User: The target is the DUF1858 domain-containing protein from Chthonomonas.

Target sequence: MRVPPDMKIKKVLELYEGMLDVVVELSPEFKRLRNPVLRKAMTNRITVEQAARIAGVPLARMLYTLNVAAGEDPQWIIEELKTLPYAAHEVQPVNPSHKPQELAELADSDPRIQFLDLMPFDERQEDPLPTILKQLVALKDKQQILLIRHPFDPIPLRDLALKFGFSSWAEERAPHEWFTYFYRPAQSKEK

Starting minibinder sequence: GVTRKERGFVSYNMDTLYFLKEKIREHGGALAEAYRREYDDAAGKLREKHAGNRLMQRELREAA

Predicted complex (target, then binder):
Amino acid sequence: MRVPPDMKIKKVLELYEGMLDVVVELSPEFKRLRNPVLRKAMTNRITVEQAARIAGVPLARMLYTLNVAAGEDPQWIIEELKTLPYAAHEVQPVNPSHKPQELAELADSDPRIQFLDLMPFDERQEDPLPTILKQLVALKDKQQILLIRHPFDPIPLRDLALKFGFSSWAEERAPHEWFTYFYRPAQSKEK
Amino acid sequence: GVTRKERGFVSYNMDTLYFLKEKIREHGGALAEAYRREYDDAAGKLREKHAGNRLMQRELREAA
Repeated sequence: MRVPPDMKIKKVLELYEGMLDVVVELSPEFKRLRNPVLRKAMTNRITVEQAARIAGVPLARMLYTLNVAAGEDPQWIIEELKTLPYAAHEVQPVNPSHKPQELAELADSDPRIQFLDLMPFDERQEDPLPTILKQLVALKDKQQILLIRHPFDPIPLRDLALKFGFSSWAEERAPHEWFTYFYRPAQSKEK
Repeated sequence: GVTRKERGFVSYNMDTLYFLKEKIREHGGALAEAYRREYDDAAGKLREKHAGNRLMQRELREAA
């Protein structure tokens, strides 16, 4: 891993050209790093892992994004990310028996839905995982949803997505035709 | 040899079976039996749909 969790942010920015823009895109909390005085004061003292925690960015998303930007092969990074611990209060995913309330009022044409049909990948015997994760991390708006069509219940994918901060719900709509929603739960912390 | 692309496809599919084996090991009784039924069903589907994929068929035999 070219950008491990314990690397200081200063070193990340020094080693990899254009990384400041990548970091700022991860969270509004990082926009202050565009100020060179604040950047110099802060980046020498914090690691990638600490920055993710401070900014409320899932560590898996941070590591994936920074390592891909640093030129790592997504396939290599994915395998390393599978070994990360879950965030606090998270356990291995359980597929709810009923459609979650967050998904209850979605129309088929809802603009929050990004659809990805994975049946062609299966037909061509191609690994869909790099494409799936690329689309998950591309969902910048917390209200956006990735919907996949897939020939089976993708349990290990749902587990990995949880590390990226995505809850999931899967249903078999017909034999060998599974639909899985990846979404970020609406959490009211102000109450 | 086997290309990286072929290994990626097979690994993606086999990961479900490995996950189910772990669940069978972690649990006993009726829950383990339910996971075993899911394992057998998923393995059967992969054996049928991808019968021409030699690497997958070898991995399915070794996982059994």

All structures and binding outcomes here are predictions, with no laboratory measurements behind them.

What happens in the first round, when the binder takes tyrosine 12 to isoleucine and aspartate 15 to threonine?

Model: The variant is expected to be a much weaker binder. In the starting design's first helix, Tyr12 rests against target Pro128 and His150 and hydrogen bonds to the histidine, while Asp15 forms a salt bridge with target Lys82 and touches Pro156. The replacements remove both the aromatic ring and the negative charge, and no reliable binding pose emerges. Either loss could matter. The starting design remains the current lead.

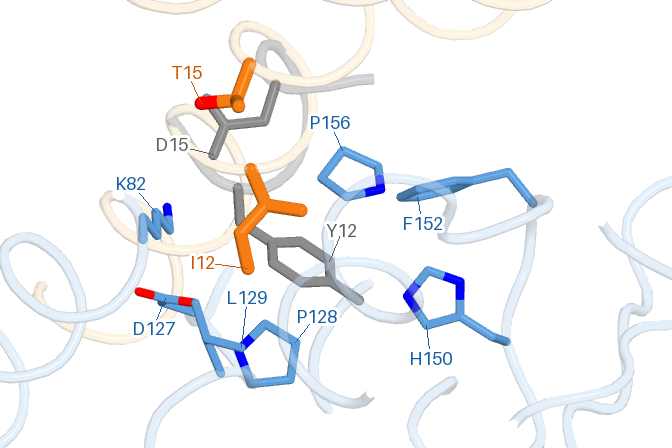
Tyrosine 12 to isoleucine and aspartate 15 to threonine are overlaid on the earlier pose near target Lys82 and His150, with old side chains gray, new ones orange and target residues blue. Here and below, any dashes link polar atoms that lie close in one sampled model; some don't hold up in repeat predictions, and the text doesn't count them.

User: What about phenylalanine 9 to methionine?

Model: This replacement is predicted to be very harmful. Binder Phe9, on the first helix, lies against target Gln125 and Glu126, whereas the methionine variant cannot be placed with confidence. Both side chains are hydrophobic, so the flat, rigid shape of the ring may be what counts.

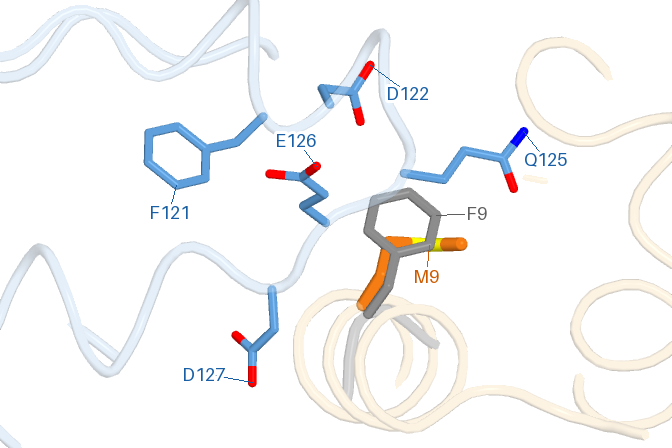
Phenylalanine 9 to methionine is overlaid on the earlier pose beside target Gln125 and Glu126.

User: How does glycine 8 to lysine fare?

Model: A much weaker binder is expected. Gly8, in the binder's first helix, only grazes target Asp127. A lysine might seem a natural partner for that acid, but the variant has no dependable pose, and the contacts do not explain why.

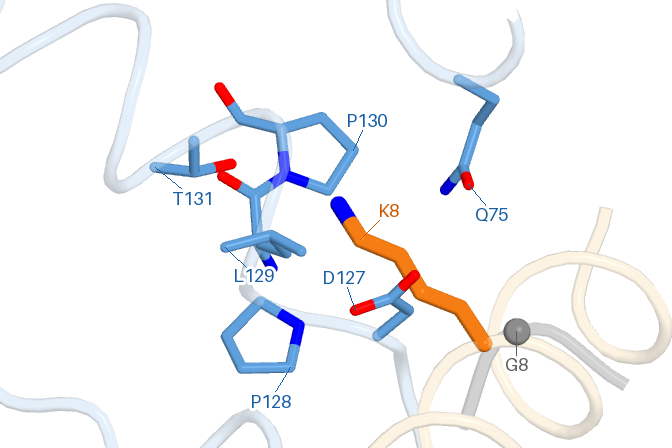
Glycine 8 to lysine is superimposed on the earlier pose near target Gln75 and Asp127.

User: And asparagine 13 to lysine?

Model: It is predicted to be harmful. Binder Asn13 sits on the first helix against target Phe152, and with lysine the binding arrangement becomes uncertain. A long, charged side chain probably suits that aromatic surface less than a compact, neutral amide does.

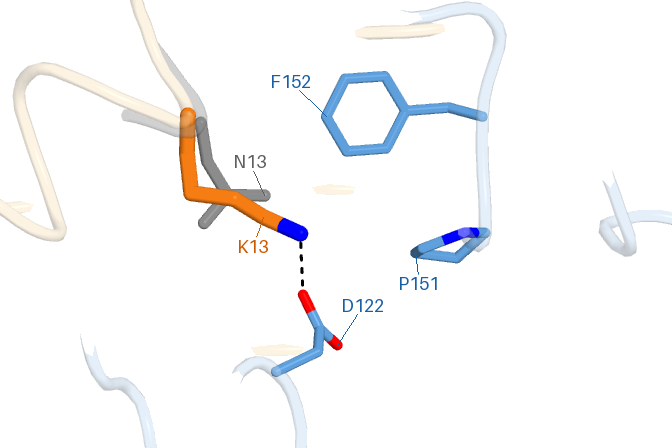
Asparagine 13 to lysine is shown with target Asp122, Pro151 and Phe152.

User: What does histidine 50 to phenylalanine do in the second helix?

Model: The result is expected to be a weaker binder. Binder His50 touches target Asp122 and hydrogen bonds to it. Phenylalanine keeps a ring but has no polar group to offer the carboxylate, which may be why no convincing pose appears.

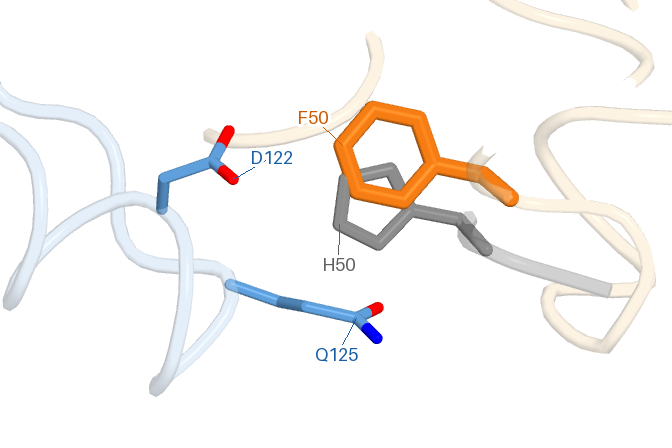
Histidine 50 to phenylalanine appears with target Asp122 and Gln125.

User: Suppose a round combines lysine 23 to asparagine with lysine 49 to tyrosine.

Model: Together they are predicted to be very harmful. Lys23, on the binder's first helix, only brushes target Gln92, but Lys49, on the second, makes a salt bridge with target Asp122. The variant lacks a reliable pose. Losing the charge pair is the likelier cause, although neither replacement is tested alone.

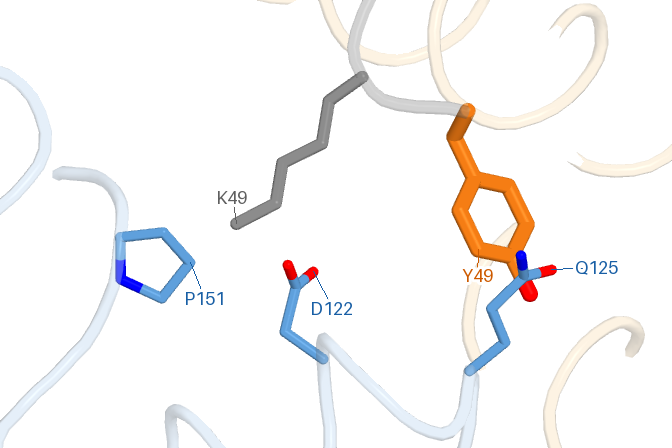
Lysine 49 to tyrosine is overlaid on the earlier pose near target Asp122, Gln125 and Pro151.

User: What comes of arginine 4 to leucine with leucine 20 to valine?

Model: This design is expected to be a far weaker binder. Along the binder's first helix, Arg4 lies against target Trp76, and Leu20 makes marginal contact with target Ile155. Both replacements shorten the side chain, and valine is less comfortable in helices. Lost reach or a less stable helix could contribute, but with no trustworthy pose the cause stays open.

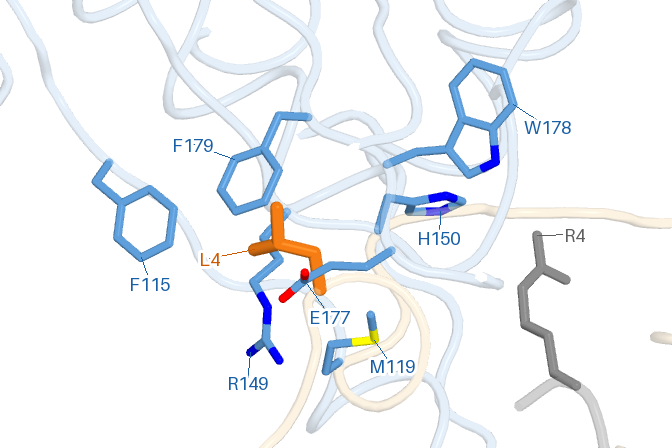
Arginine 4 to leucine is superimposed on the earlier pose, with target Arg149, His150 and Trp178 among the residues drawn.

User: What about tyrosine 12 to threonine on its own?

Model: That single replacement is predicted to be very harmful. Threonine retains a hydroxyl, but is probably too short to reproduce the tyrosine's hydrogen bond to target His150 or its packing against Pro128. The binder's placement becomes uncertain.

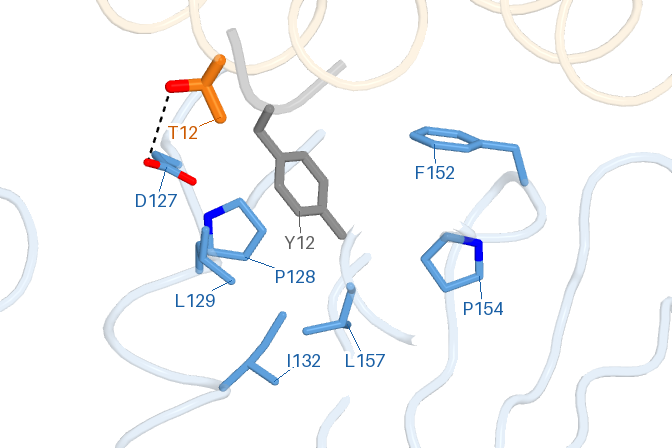
Tyrosine 12 to threonine is shown with target Pro128, Leu129 and Phe152.

User: And tyrosine 12 to leucine?

Model: Again, a much weaker binder is expected. Leucine offers hydrophobic bulk that might suit target Pro128, yet it has neither a flat ring nor a way to hydrogen bond with His150. No clear pose results, suggesting that hydrophobicity alone is insufficient here.

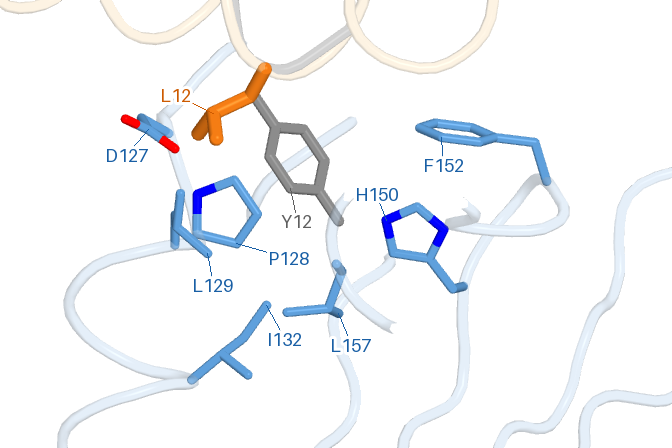
Tyrosine 12 to leucine is overlaid on the earlier pose beside target Pro128 and His150.

User: How about tyrosine 12 to asparagine?

Model: It is predicted to be very harmful too. Asparagine can form hydrogen bonds, but lacks the length and broad surface that tyrosine presents to target Pro128 and His150, and it yields no dependable pose. Taken together, the variants suggest that this position needs a ring and a polar tip in one side chain. The starting design is still the current lead.

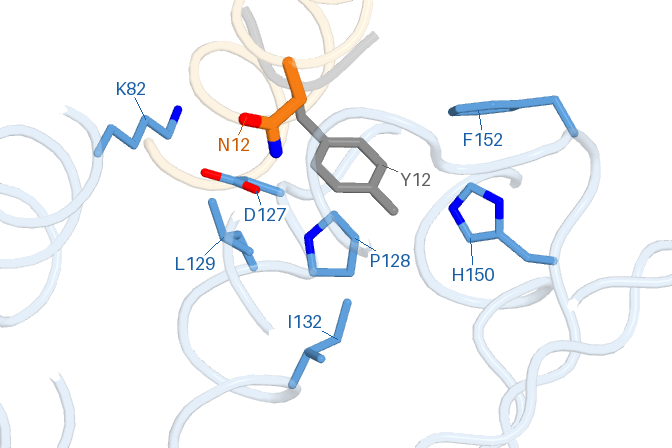
Tyrosine 12 to asparagine is superimposed on the earlier pose near target Pro128, Leu129 and His150.

User: What happens with asparagine 53 to histidine?

Model: This one is predicted to be harmless, leaving binding about the same. Asn53, in a binder loop, hydrogen bonds to target Gln125, and histidine rests against that residue instead. One contact seems to stand in for the other. The replacement is not carried forward.

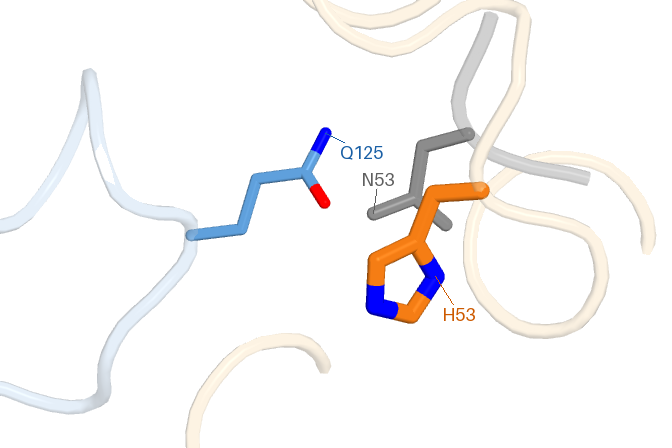
Asparagine 53 to histidine appears beside target Gln125.

User: What does leucine 20 to tyrosine do?

Model: The variant is expected to be a stronger binder, and it becomes the current lead. Where leucine hardly reaches target Ile155, tyrosine packs against it, plausibly because the larger side chain spans the gap. Elsewhere, binder Phe9 gains contact with target Asp122, while binder Arg4 loses its contact with target Trp76.

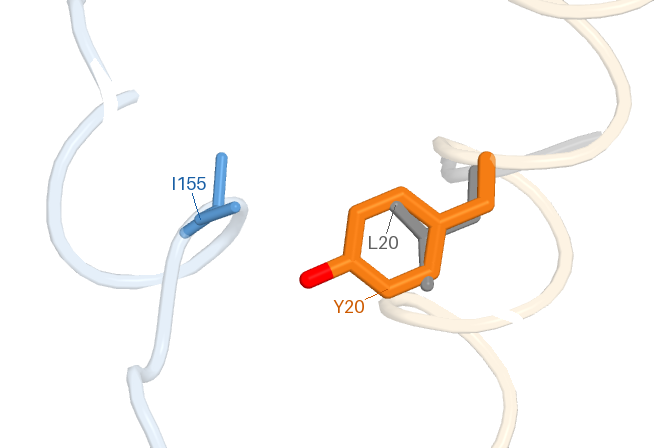
Leucine 20 to tyrosine is shown next to target Ile155.

User: On that background, how does lysine 45 to tyrosine fare?

Model: It is predicted to be very helpful. Lys45, on the binder's second helix, touches only target His176. Tyrosine keeps that contact, adds packing against target Asp122, Pro151 and Phe152, and hydrogen bonds to Asp122. Its ring likely suits the proline and aromatic side chains while its hydroxyl serves the acid.

Binder Lys5 also gains a salt bridge with target Glu126, and binder Tyr20 a hydrogen bond to the backbone of target Asp153. The current lead now carries both Tyr20 and Tyr45.

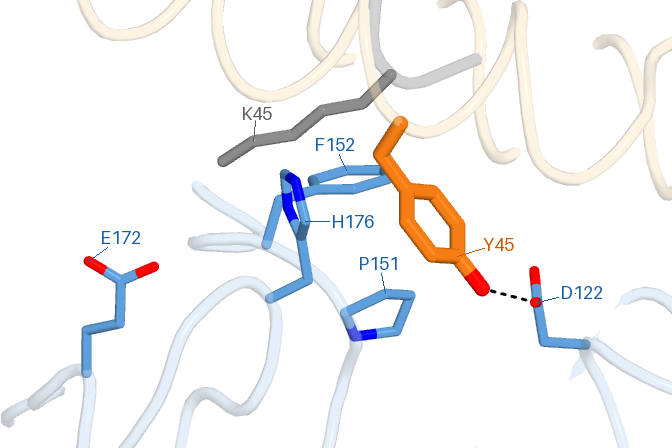
Lysine 45 to tyrosine is shown among target Asp122, Pro151, Phe152 and His176.

User: What about glycine 8 to lysine together with tyrosine 20 to alanine?

Model: The combination is expected to be a stronger binder and becomes the current lead. Binder Lys8 packs against target Asp127, which glycine scarcely reaches. Ala20 has no steady target contact, giving up the tyrosine's interactions with Ile155 and Asp153. However, binder Tyr35 and Glu38 now meet target Ile155, and binder Phe19 reaches target Asp159.

The smaller residue may let the helices settle differently, but neither replacement can take the credit alone. Lysine 8 by itself is predicted to be very harmful in the starting design, so its effect appears to depend on the surrounding sequence.

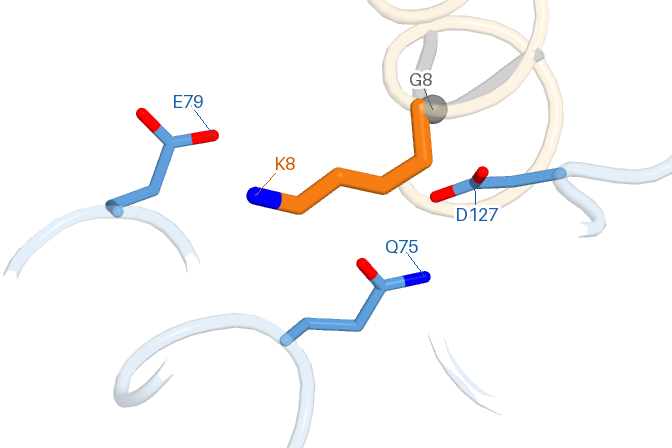
Glycine 8 to lysine appears with target Gln75, Glu79 and Asp127.

User: What follows from lysine 8 to histidine with phenylalanine 9 to serine?

Model: The pair is predicted to be very harmful. In the current lead, Lys8 and Phe9 cover the target loop from Gln125 to Asp127, and the variant has no reliable pose. Losing the phenylalanine ring would fit the methionine result, though the histidine may contribute. Neither replacement is kept.

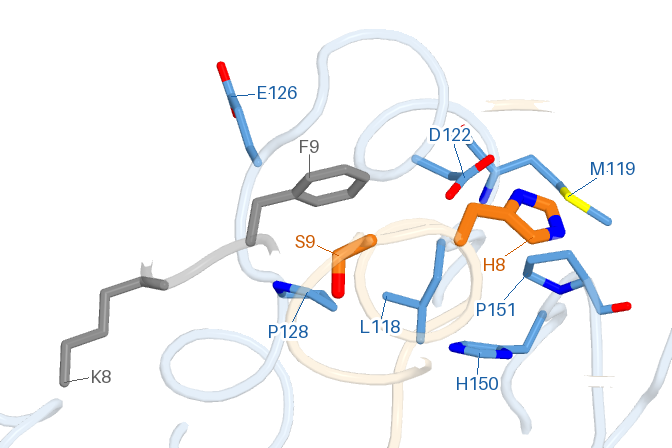
Lysine 8 to histidine and phenylalanine 9 to serine are overlaid on the earlier pose near target Asp122, Glu126 and Pro128.

User: And tyrosine 45 to asparagine with histidine 50 to tyrosine?

Model: A far weaker binder is expected, so the current lead stands. Binder Tyr45 and His50 both hydrogen bond to target Asp122, and the variant cannot be confidently placed. Asparagine probably cannot cover target Pro151, Phe152 and His176, while tyrosine may be too long for the histidine's spot. Their separate effects are unresolved.

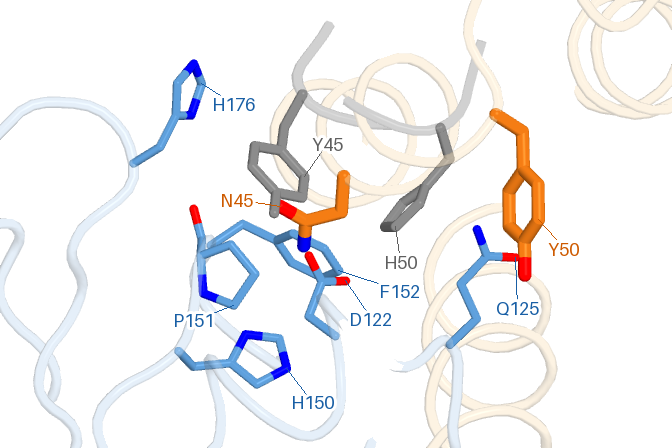
Tyrosine 45 to asparagine and histidine 50 to tyrosine are superimposed on the earlier pose near target Asp122, Gln125 and Phe152.

User: Which design comes out best overall?

Model: The best carries glycine 8 to lysine, leucine 20 to alanine and lysine 45 to tyrosine. It is expected to be a much stronger binder than the start, and its interface is modelled with confidence.

Its sequence is: GVTRKERKFVSYNMDTLYFAKEKIREHGGALAEAYRREYDDAAGYLREKHAGNRLMQRELREAA

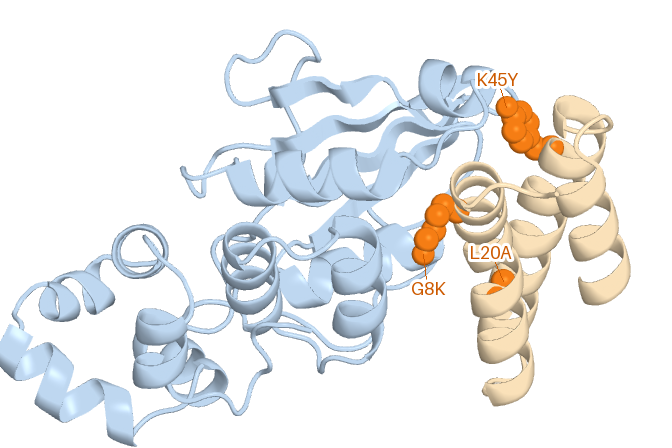
The whole complex shows the target in pale blue and the binder in pale orange, with side chains that differ from the start as orange spheres.

User: What does this target want from a binder?

Model: The predictions favor aromatic side chains at three binder positions. Tyr12 packs against target Pro128, Leu129 and His150 and hydrogen bonds to the histidine. Tyr45 covers target Pro151, Phe152 and His176 while bonding to Asp122. Phe9 lays its ring against target Gln125 and Glu126.

Around these, they favor a hydrogen-bonding histidine at binder position 50 for target Asp122, and a compact, neutral residue at 13 against target Phe152. The best model also pairs binder Lys5 with target Glu126 and binder Asp15 with target Lys82. Target Ile155 can be covered by binder Tyr20 or, with alanine there, by Phe19, Tyr35 and their neighbors.

The predictions argue against trading the rings at binder positions 9 and 12 for smaller or more flexible side chains, putting lysine at 13, or removing the polar group at 50. Lysine at 8 is favored only in the company of Ala20 and Tyr45, so its value should not be assumed in another background.